Scientist: Which surface of the target does this nanobody cover? The target is a plasmid stabilization system protein from Planctomycetota, possibly a single domain of it.

Target sequence: MLVELRPEASDDLVSAAEYFNDKSLGWGDHFLESIESDLLDLEREAGIHALHHGMPCKFASVFPFAIYYRIETSVAMVYAILSCRMDPGVHMTILKDRG

Starting nanobody: QVQLVESGGGSVQAGGSLRLSCAASGVTSSILAMGWFRQAPGKQREFVAAIAWRVDITYYADSVKGRFTITRDNAKNTMYLQMDSLKPEDTAVYYCNAILDTGTPDFPFYWGQGTQVTVSS

Computed backbone of the complex, before any changes:
Amino acid sequence: MLVELRPEASDDLVSAAEYFNDKSLGWGDHFLESIESDLLDLEREAGIHALHHGMPCKFASVFPFAIYYRIETSVAMVYAILSCRMDPGVHMTILKDRG
Amino acid sequence: QVQLVESGGGSVQAGGSLRLSCAASGVTSSILAMGWFRQAPGKQREFVAAIAWRVDITYYADSVKGRFTITRDNAKNTMYLQMDSLKPEDTAVYYCNAILDTGTPDFPFYWGQGTQVTVSS
Repeated sequence: MLVELRPEASDDLVSAAEYFNDKSLGWGDHFLESIESDLLDLEREAGIHALHHGMPCKFASVFPFAIYYRIETSVAMVYAILSCRMDPGVHMTILKDRG
Repeated sequence: QVQLVESGGGSVQAGGSLRLSCAASGVTSSILAMGWFRQAPGKQREFVAAIAWRVDITYYADSVKGRFTITRDNAKNTMYLQMDSLKPEDTAVYYCNAILDTGTPDFPFYWGQGTQVTVSS
């Protein structure tokens, strides 16, 4: 199944990569590489994930991030890529604004 | 207090091998990943290799792929860098780095003091 990112989800990735690069240059690139691998896996896995905050959610393999998506026609549309270390309820608020 | 201690540096002729170790102590939270960086005189610090702590995923700089192997021993909170087919351009101070997952929004980064690797022609 084709995977596509909403602009807001792409912004999530850029913001997270900038955070990791600001801490130690190069780690942002590894973060992106890791999440891109998780998104590639989503092409084969879309539809199998449990709901979190009313949306299917794949958890990233290396970094504690949640990948929220919906199946729209024949596309897995990614709405958000958010740190699991955010305050409880922040994910729900963000998804309501995007969804 | 989290401390990272590198060991295994030294001098070797081109084509030789060295094995670096980095032991993490004082860790009360989860290690997310560890990595090796290096800095040659007059150059910027550059990434060498990294390893995820809970899954079998590794990353390598293009300049070291096929020559360097990163591994870990979770029981000892230690990572290793096997460096084979060493070249003079590998000469640098090698720094250990760790990223921790403390359950908070911030991911703390820690650095070792470095270990010198010298590869002569």

Colleague: It covers a largely aromatic patch of helices and loops, including target Tyr19, Phe20, Trp27, His30, Val62, Phe63 and Pro64, along with the positively charged Lys23 and Arg85. All three CDRs and several framework residues touch it. Numbering is sequential along each chain and follows no antibody scheme. Every structure and outcome here is computed rather than measured, with each effect drawn from a comparison of predicted interfaces.

Scientist: Taking the starting binder as the current lead, what does L32Y/T104Y/D106Y do?

Colleague: That mutant is predicted to be strongly deleterious. In the lead, binder Leu32 rests against target Phe63 and Pro64, Thr104 grazes target Arg85, and Asp106 makes a hydrogen bond to target Tyr19 and a salt bridge to Lys23. The mutant has no reliable pose. Added bulk or lost charge could be responsible, but the substitutions cannot be separated.

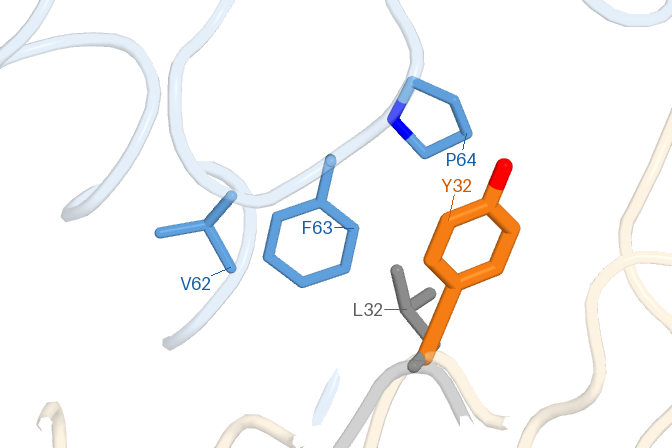
L32Y beside target Val62, Phe63 and Pro64, with the old side chain gray, the new one orange and target residues blue. These views use one predicted model apiece and draw its polar contacts as dashes; the text follows the consensus of the predictions, so the two can differ.

Scientist: What about D106E alone?

Colleague: It is predicted to be neutral, so the lead stands. Glutamate makes the same bonds to target Tyr19 and Lys23 as aspartate, suggesting that this site accepts a carboxylate at either length.

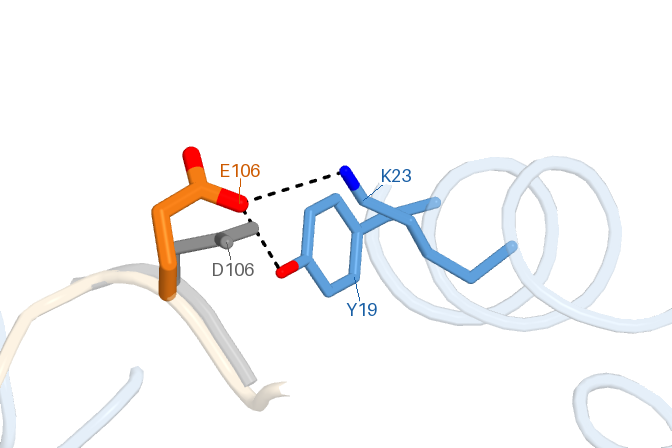
D106E with target Tyr19 and Lys23.

Scientist: And L32N?

Colleague: This substitution is predicted to be deleterious. Where leucine packs against target Phe63 and Pro64, asparagine only brushes them and Val62. A polar amide is probably a poor partner for that hydrophobic loop.

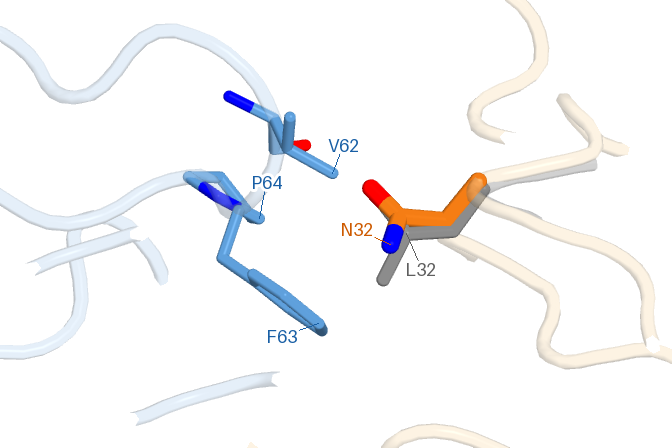
L32N near target Val62, Phe63 and Pro64.

Scientist: How does L32A/A33F/D101K fare?

Colleague: It is predicted to be strongly deleterious, with no dependable placement on the target. It trims binder Leu32, puts a large ring where Ala33 meets target Trp27, and reverses the charge of Asp101, which pairs with target Arg85. Any of these might hurt.

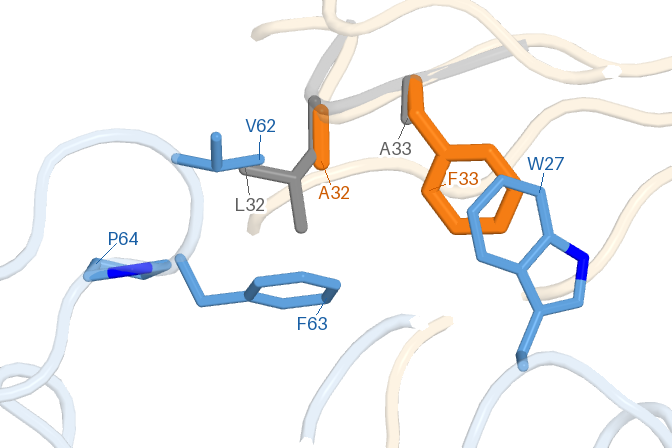
A33F and L32A laid onto the earlier design's pose, with target Trp27, Val62, Phe63 and Pro64.

Scientist: What happens with D101G/D106P/F109W?

Colleague: This too is predicted to be strongly deleterious. Both salt-bridging carboxylates disappear, and a larger ring replaces binder Phe109, which lies against target Phe20, Lys23, Ser24 and Trp27. The new pose is uncertain, so lost charge pairing and crowding are only plausible explanations.

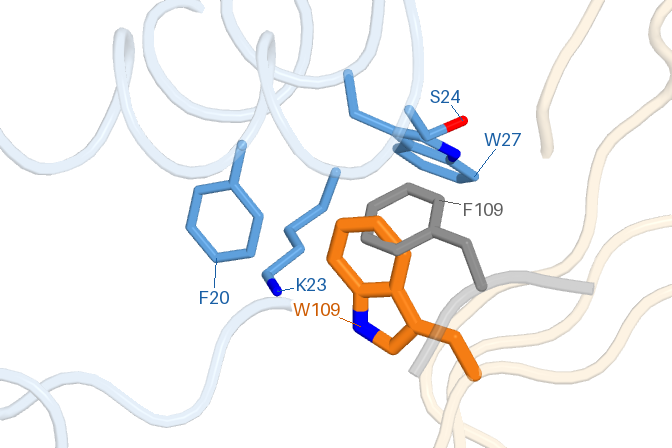
F109W among target Phe20, Lys23, Ser24 and Trp27.

Scientist: And F107P/F109Y?

Colleague: The pair is predicted to be strongly deleterious, again without a trustworthy pose. Binder Phe107 normally contacts target Tyr19, Phe20, Pro64 and Arg85, with a backbone hydrogen bond to Tyr19. Proline removes that aromatic ring and constrains the backbone, while Tyr109 adds a hydroxyl to the binder. Their separate effects are unknown.

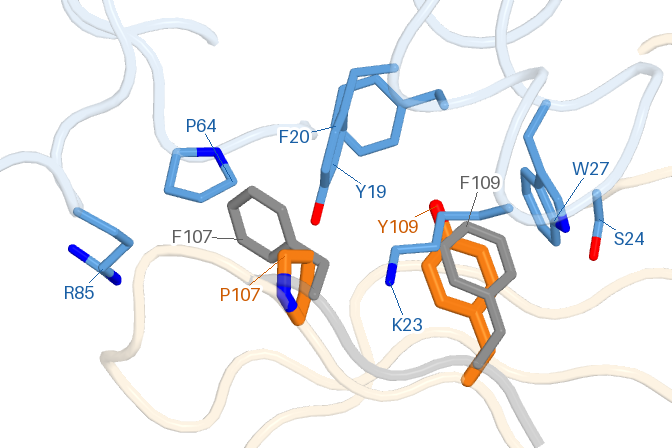
F109Y and F107P with target Tyr19, Phe20, Lys23, Trp27, Pro64 and Arg85.

Scientist: What about L32I/Y59R/D101R?

Colleague: That combination is predicted to be strongly deleterious. It removes the ring of binder Tyr59 from target His30 and Glu33, and turns the acidic partner of target Arg85 into another arginine. Repulsion is a reasonable guess, though the complex is too uncertain to show new contacts.

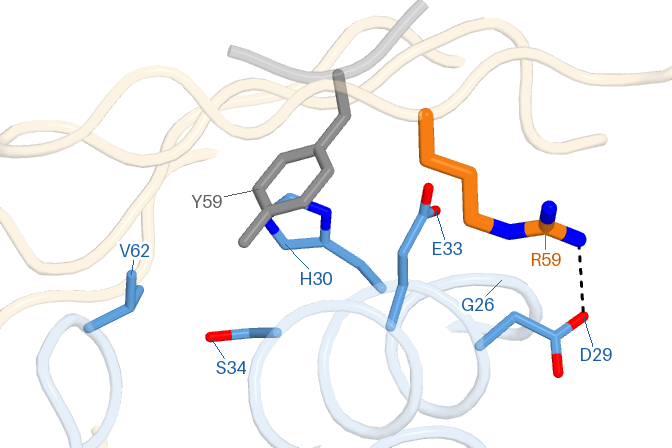
Y59R near target Asp29, His30, Glu33 and Ser34.

Scientist: How about L32I/A33L?

Colleague: It is predicted to be neutral, and the starting design remains the lead. Binder Ile32 adds target Val62 to its contacts, and Leu33 reaches target Val62 and Phe63 as well as Trp27. Elsewhere, binder Phe107 gains target Phe65 while Ile57 loses target Val62. The extra packing brings no net gain.

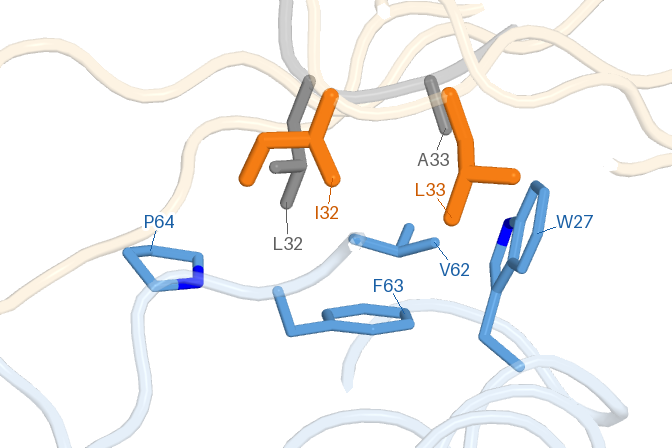
L32I and A33L with target Trp27, Val62, Phe63 and Pro64.

Scientist: And L32I/A52Y?

Colleague: This mutant is predicted to be deleterious. Binder Ala52 touches only target Val62, whereas tyrosine also meets Ser34 and Phe63 and hydrogen-bonds to the His30 backbone. However, binder Ile32 keeps only target Phe63, Ile57 loses target Val62, and Phe107 trades packing on target Tyr19 for Phe65. The large ring may be displacing its neighbors.

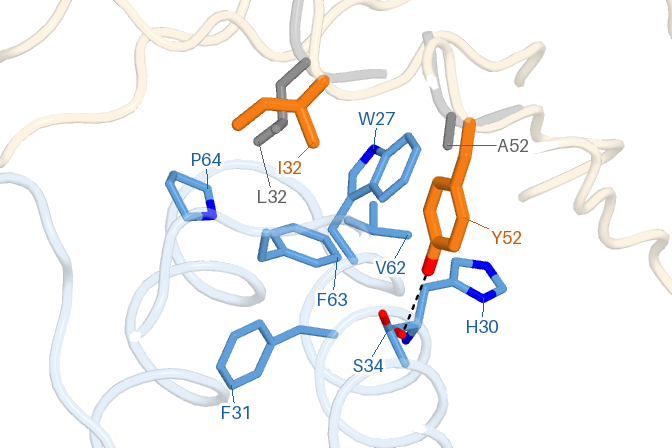
A52Y and L32I with target His30, Ser34, Val62, Phe63 and Pro64.

Scientist: What does L32I do by itself?

Colleague: It is predicted to be beneficial and becomes the current lead. Isoleucine keeps target Phe63 and Pro64 and adds Val62; binder Phe107 gains target Phe65, although Ile57 loosens from target Val62. Branching nearer the backbone seems to suit this loop. By inference, A33L and A52Y each work against that benefit.

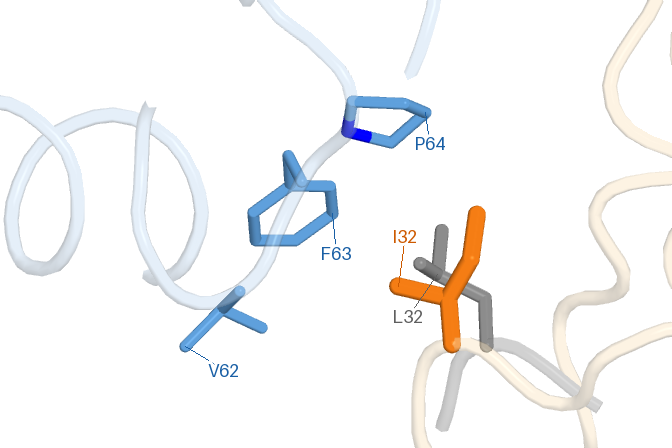
L32I beside target Val62, Phe63 and Pro64.

Scientist: On that lead, what about G103L?

Colleague: It is predicted to be neutral and is not kept. Leucine packs against target Arg85, which glycine hardly reaches, but that contact apparently adds little.

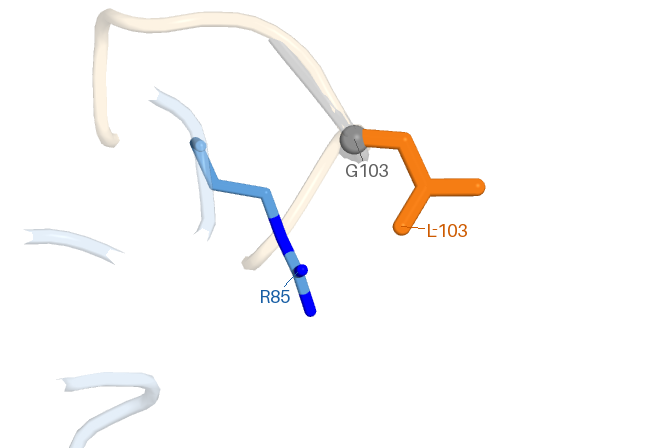
G103L with target Arg85.

Scientist: How does I57V/Y59N turn out?

Colleague: The pair is predicted to be beneficial, and both carry forward. Binder Ile57 only skims target Ser61 and Val62, whereas valine settles against Ser34 and Val62. Binder Asn59 keeps tyrosine's contacts with target His30 and Glu33 and adds a hydrogen bond to His30. Binder Phe47 shifts from target His30 to Gly26, while Ala50 and Asn97 gain packing on target His30 and Trp27, respectively. Smaller side chains may let the helix sit closer, though neither substitution is isolated.

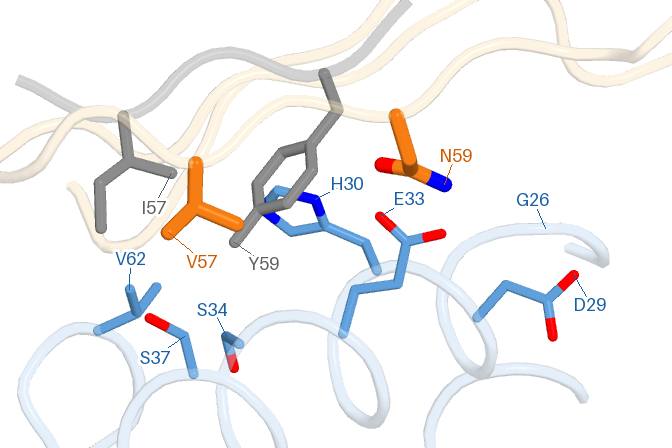
Y59N and I57V with target Gly26, His30, Glu33, Ser34 and Val62.

Scientist: And I32L/D106K/F109Y?

Colleague: This mutant is predicted to be strongly deleterious. Binder Leu32 gives up target Val62, Phe107 loses target Phe65, and Lys106 makes neither of aspartate's bonds to target Tyr19 and Lys23. Binder Tyr109 retains its packing and adds a hydrogen bond to the target Phe20 backbone. Charge reversal near target Lys23 is a likely contributor, but it comes with the undoing of a favorable substitution.

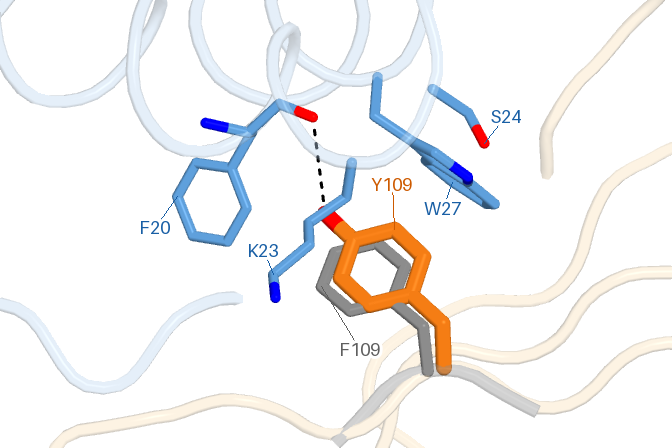
F109Y among target Phe20, Lys23, Ser24 and Trp27.

Scientist: What about M34L/R54N/D106E?

Colleague: It is predicted to be neutral, leaving the lead unchanged. Binder Arg54 hydrogen-bonds to the backbone of target Ser61 and Val62, while asparagine has no lasting contact. Binder Glu106 keeps aspartate's bonds and adds packing on target Tyr19, and Val55 gains target Val62. Either residue at binder position 34 scarcely meets target Trp27. Gains and losses may cancel.

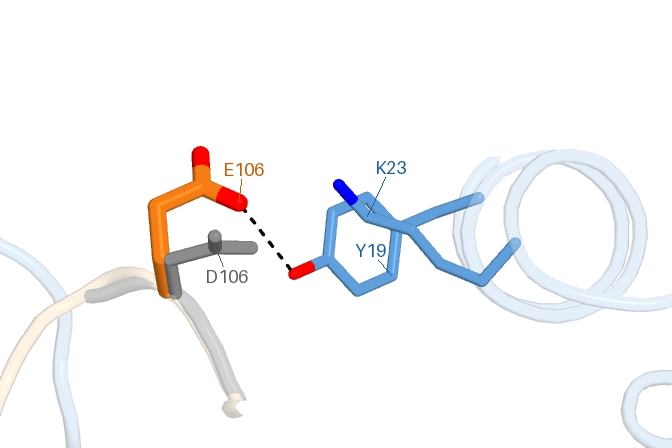
D106E beside target Tyr19 and Lys23.

Scientist: And M34L/I99V/D106E?

Colleague: This set is predicted to be beneficial and gives the new lead. Binder Glu106 again adds packing on target Tyr19. Binder Val99 contacts target Trp27 as isoleucine does, Leu34 remains marginal, and Ile32 loses target Pro64. Keeping binder Arg54 may matter, but these contacts do not clearly explain the gain, and D106E alone is neutral in the starting design.

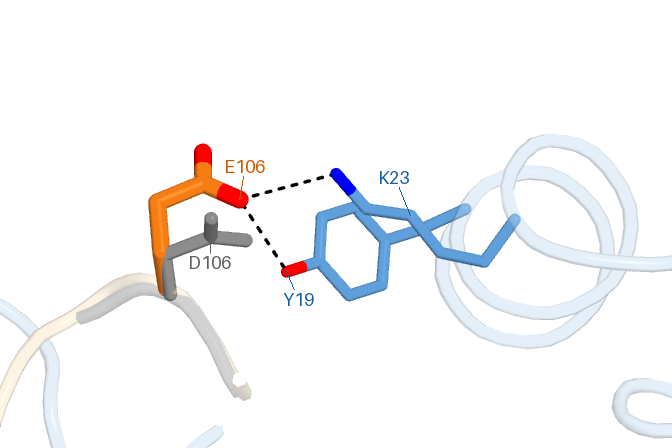
D106E near target Tyr19 and Lys23.

Scientist: What does N97R do?

Colleague: It is predicted to be strongly deleterious. Binder Asn97 both hydrogen-bonds to target Trp27 and packs against it. Arginine bonds instead to target Ser24 and the Lys23 backbone. Binder Phe109 also trades target Phe20 for Ser24, Phe37 loses target Ser24, and Val55 gains target Ser61. The new bonds apparently cannot replace a short amide's fit against the tryptophan.

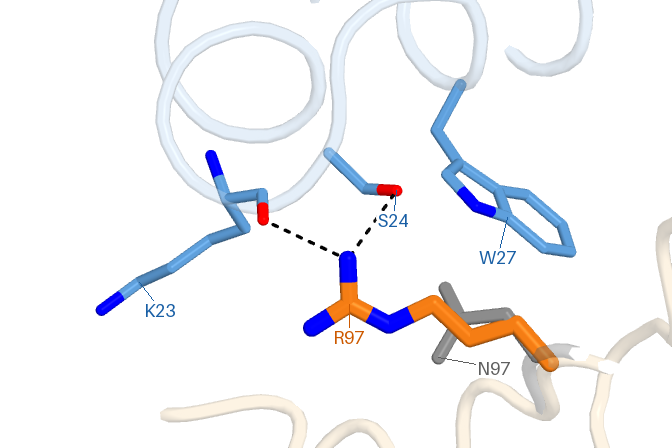
N97R with target Lys23, Ser24 and Trp27.

Scientist: How about V55G/V99I/P108G?

Colleague: The mutant is predicted to be beneficial and becomes the current lead. Restored binder Ile99 now reaches target Phe20 and Phe63 as well as Trp27. Binder Ile32 regains target Pro64, and Arg54 gains bonds to the target Ser61 and Val62 backbone. Binder Val57, Glu106 and Phe107 lose packing on target Val62, Tyr19 and Arg85, respectively. Neither glycine holds a steady contact, and the residues they replace make little or none. They may let the loops adjust, but no single substitution can take the credit.

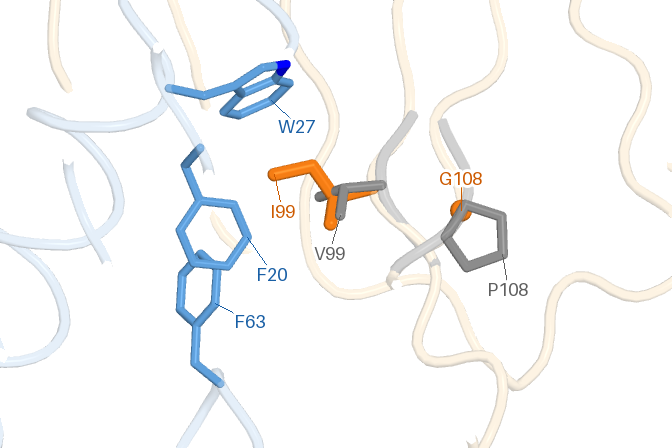
V99I and P108G with target Phe20, Trp27 and Phe63.

Scientist: And R54N/N59Y/T102L?

Colleague: It is predicted to be deleterious. Binder Asn54 loses arginine's bonds to the target backbone. Binder Tyr59 lies against target Asp29 and His30, without asparagine's hydrogen bond or its Glu33 contact. Binder Ile99 loses target Phe63, Glu106 regains packing on target Tyr19, and position 102 has no stable contact either way. The missing hydrogen bonds are a plausible cause.

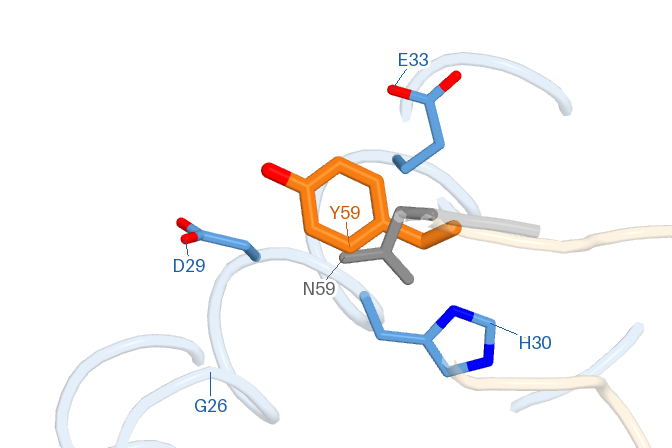
N59Y near target Gly26, Asp29, His30 and Glu33.

Scientist: Which design is best overall?

Colleague: The current lead, carrying L32I/M34L/V55G/I57V/Y59N/D106E/P108G. Its interface is confidently modelled and predicted to be far better than the starting one, though whether it really binds is unknown.

Final sequence: QVQLVESGGGSVQAGGSLRLSCAASGVTSSIIALGWFRQAPGKQREFVAAIAWRGDVTNYADSVKGRFTITRDNAKNTMYLQMDSLKPEDTAVYYCNAILDTGTPEFGFYWGQGTQVTVSS

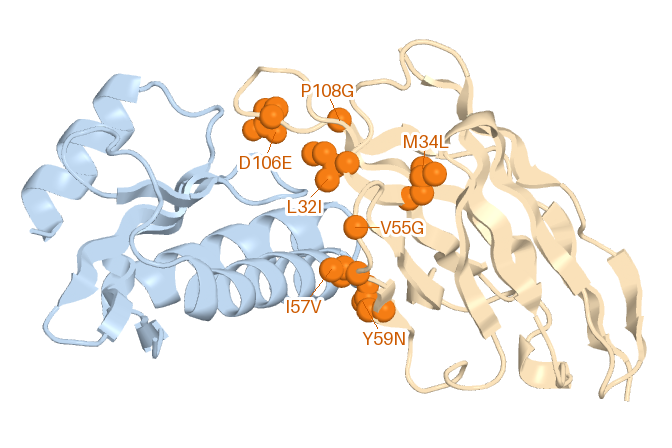
The final complex, with the target pale blue, the binder pale orange and side chains that differ from the start as orange spheres.

Scientist: So what does this target want from a binder?

Colleague: The predictions favor enclosing target Trp27 with small binder residues, Ala33 and Ala50, hydrophobic Phe37, Ile99 and Phe109, and a hydrogen bond from Asn97. They favor binder Ile32 on the target loop from Val62 to Pro64, and retain aromatic Phe107 against target Tyr19 and Phe20.

Around that core, they favor acidic binder residues at 101 and 106, facing target Arg85 and Lys23, with aspartate or glutamate acceptable at 106. The best design also sets compact Val57 and Asn59 against the target helix around His30 and Glu33, and Arg54 against the target loop backbone.

They argue against asparagine at binder position 32, tyrosine at 52 and arginine at 97. Removing the acids or replacing binder Phe107 or Phe109 also looks risky, though that evidence comes only from combined substitutions. Extra contacts from larger side chains, as at binder positions 33 and 103, need not improve predicted binding.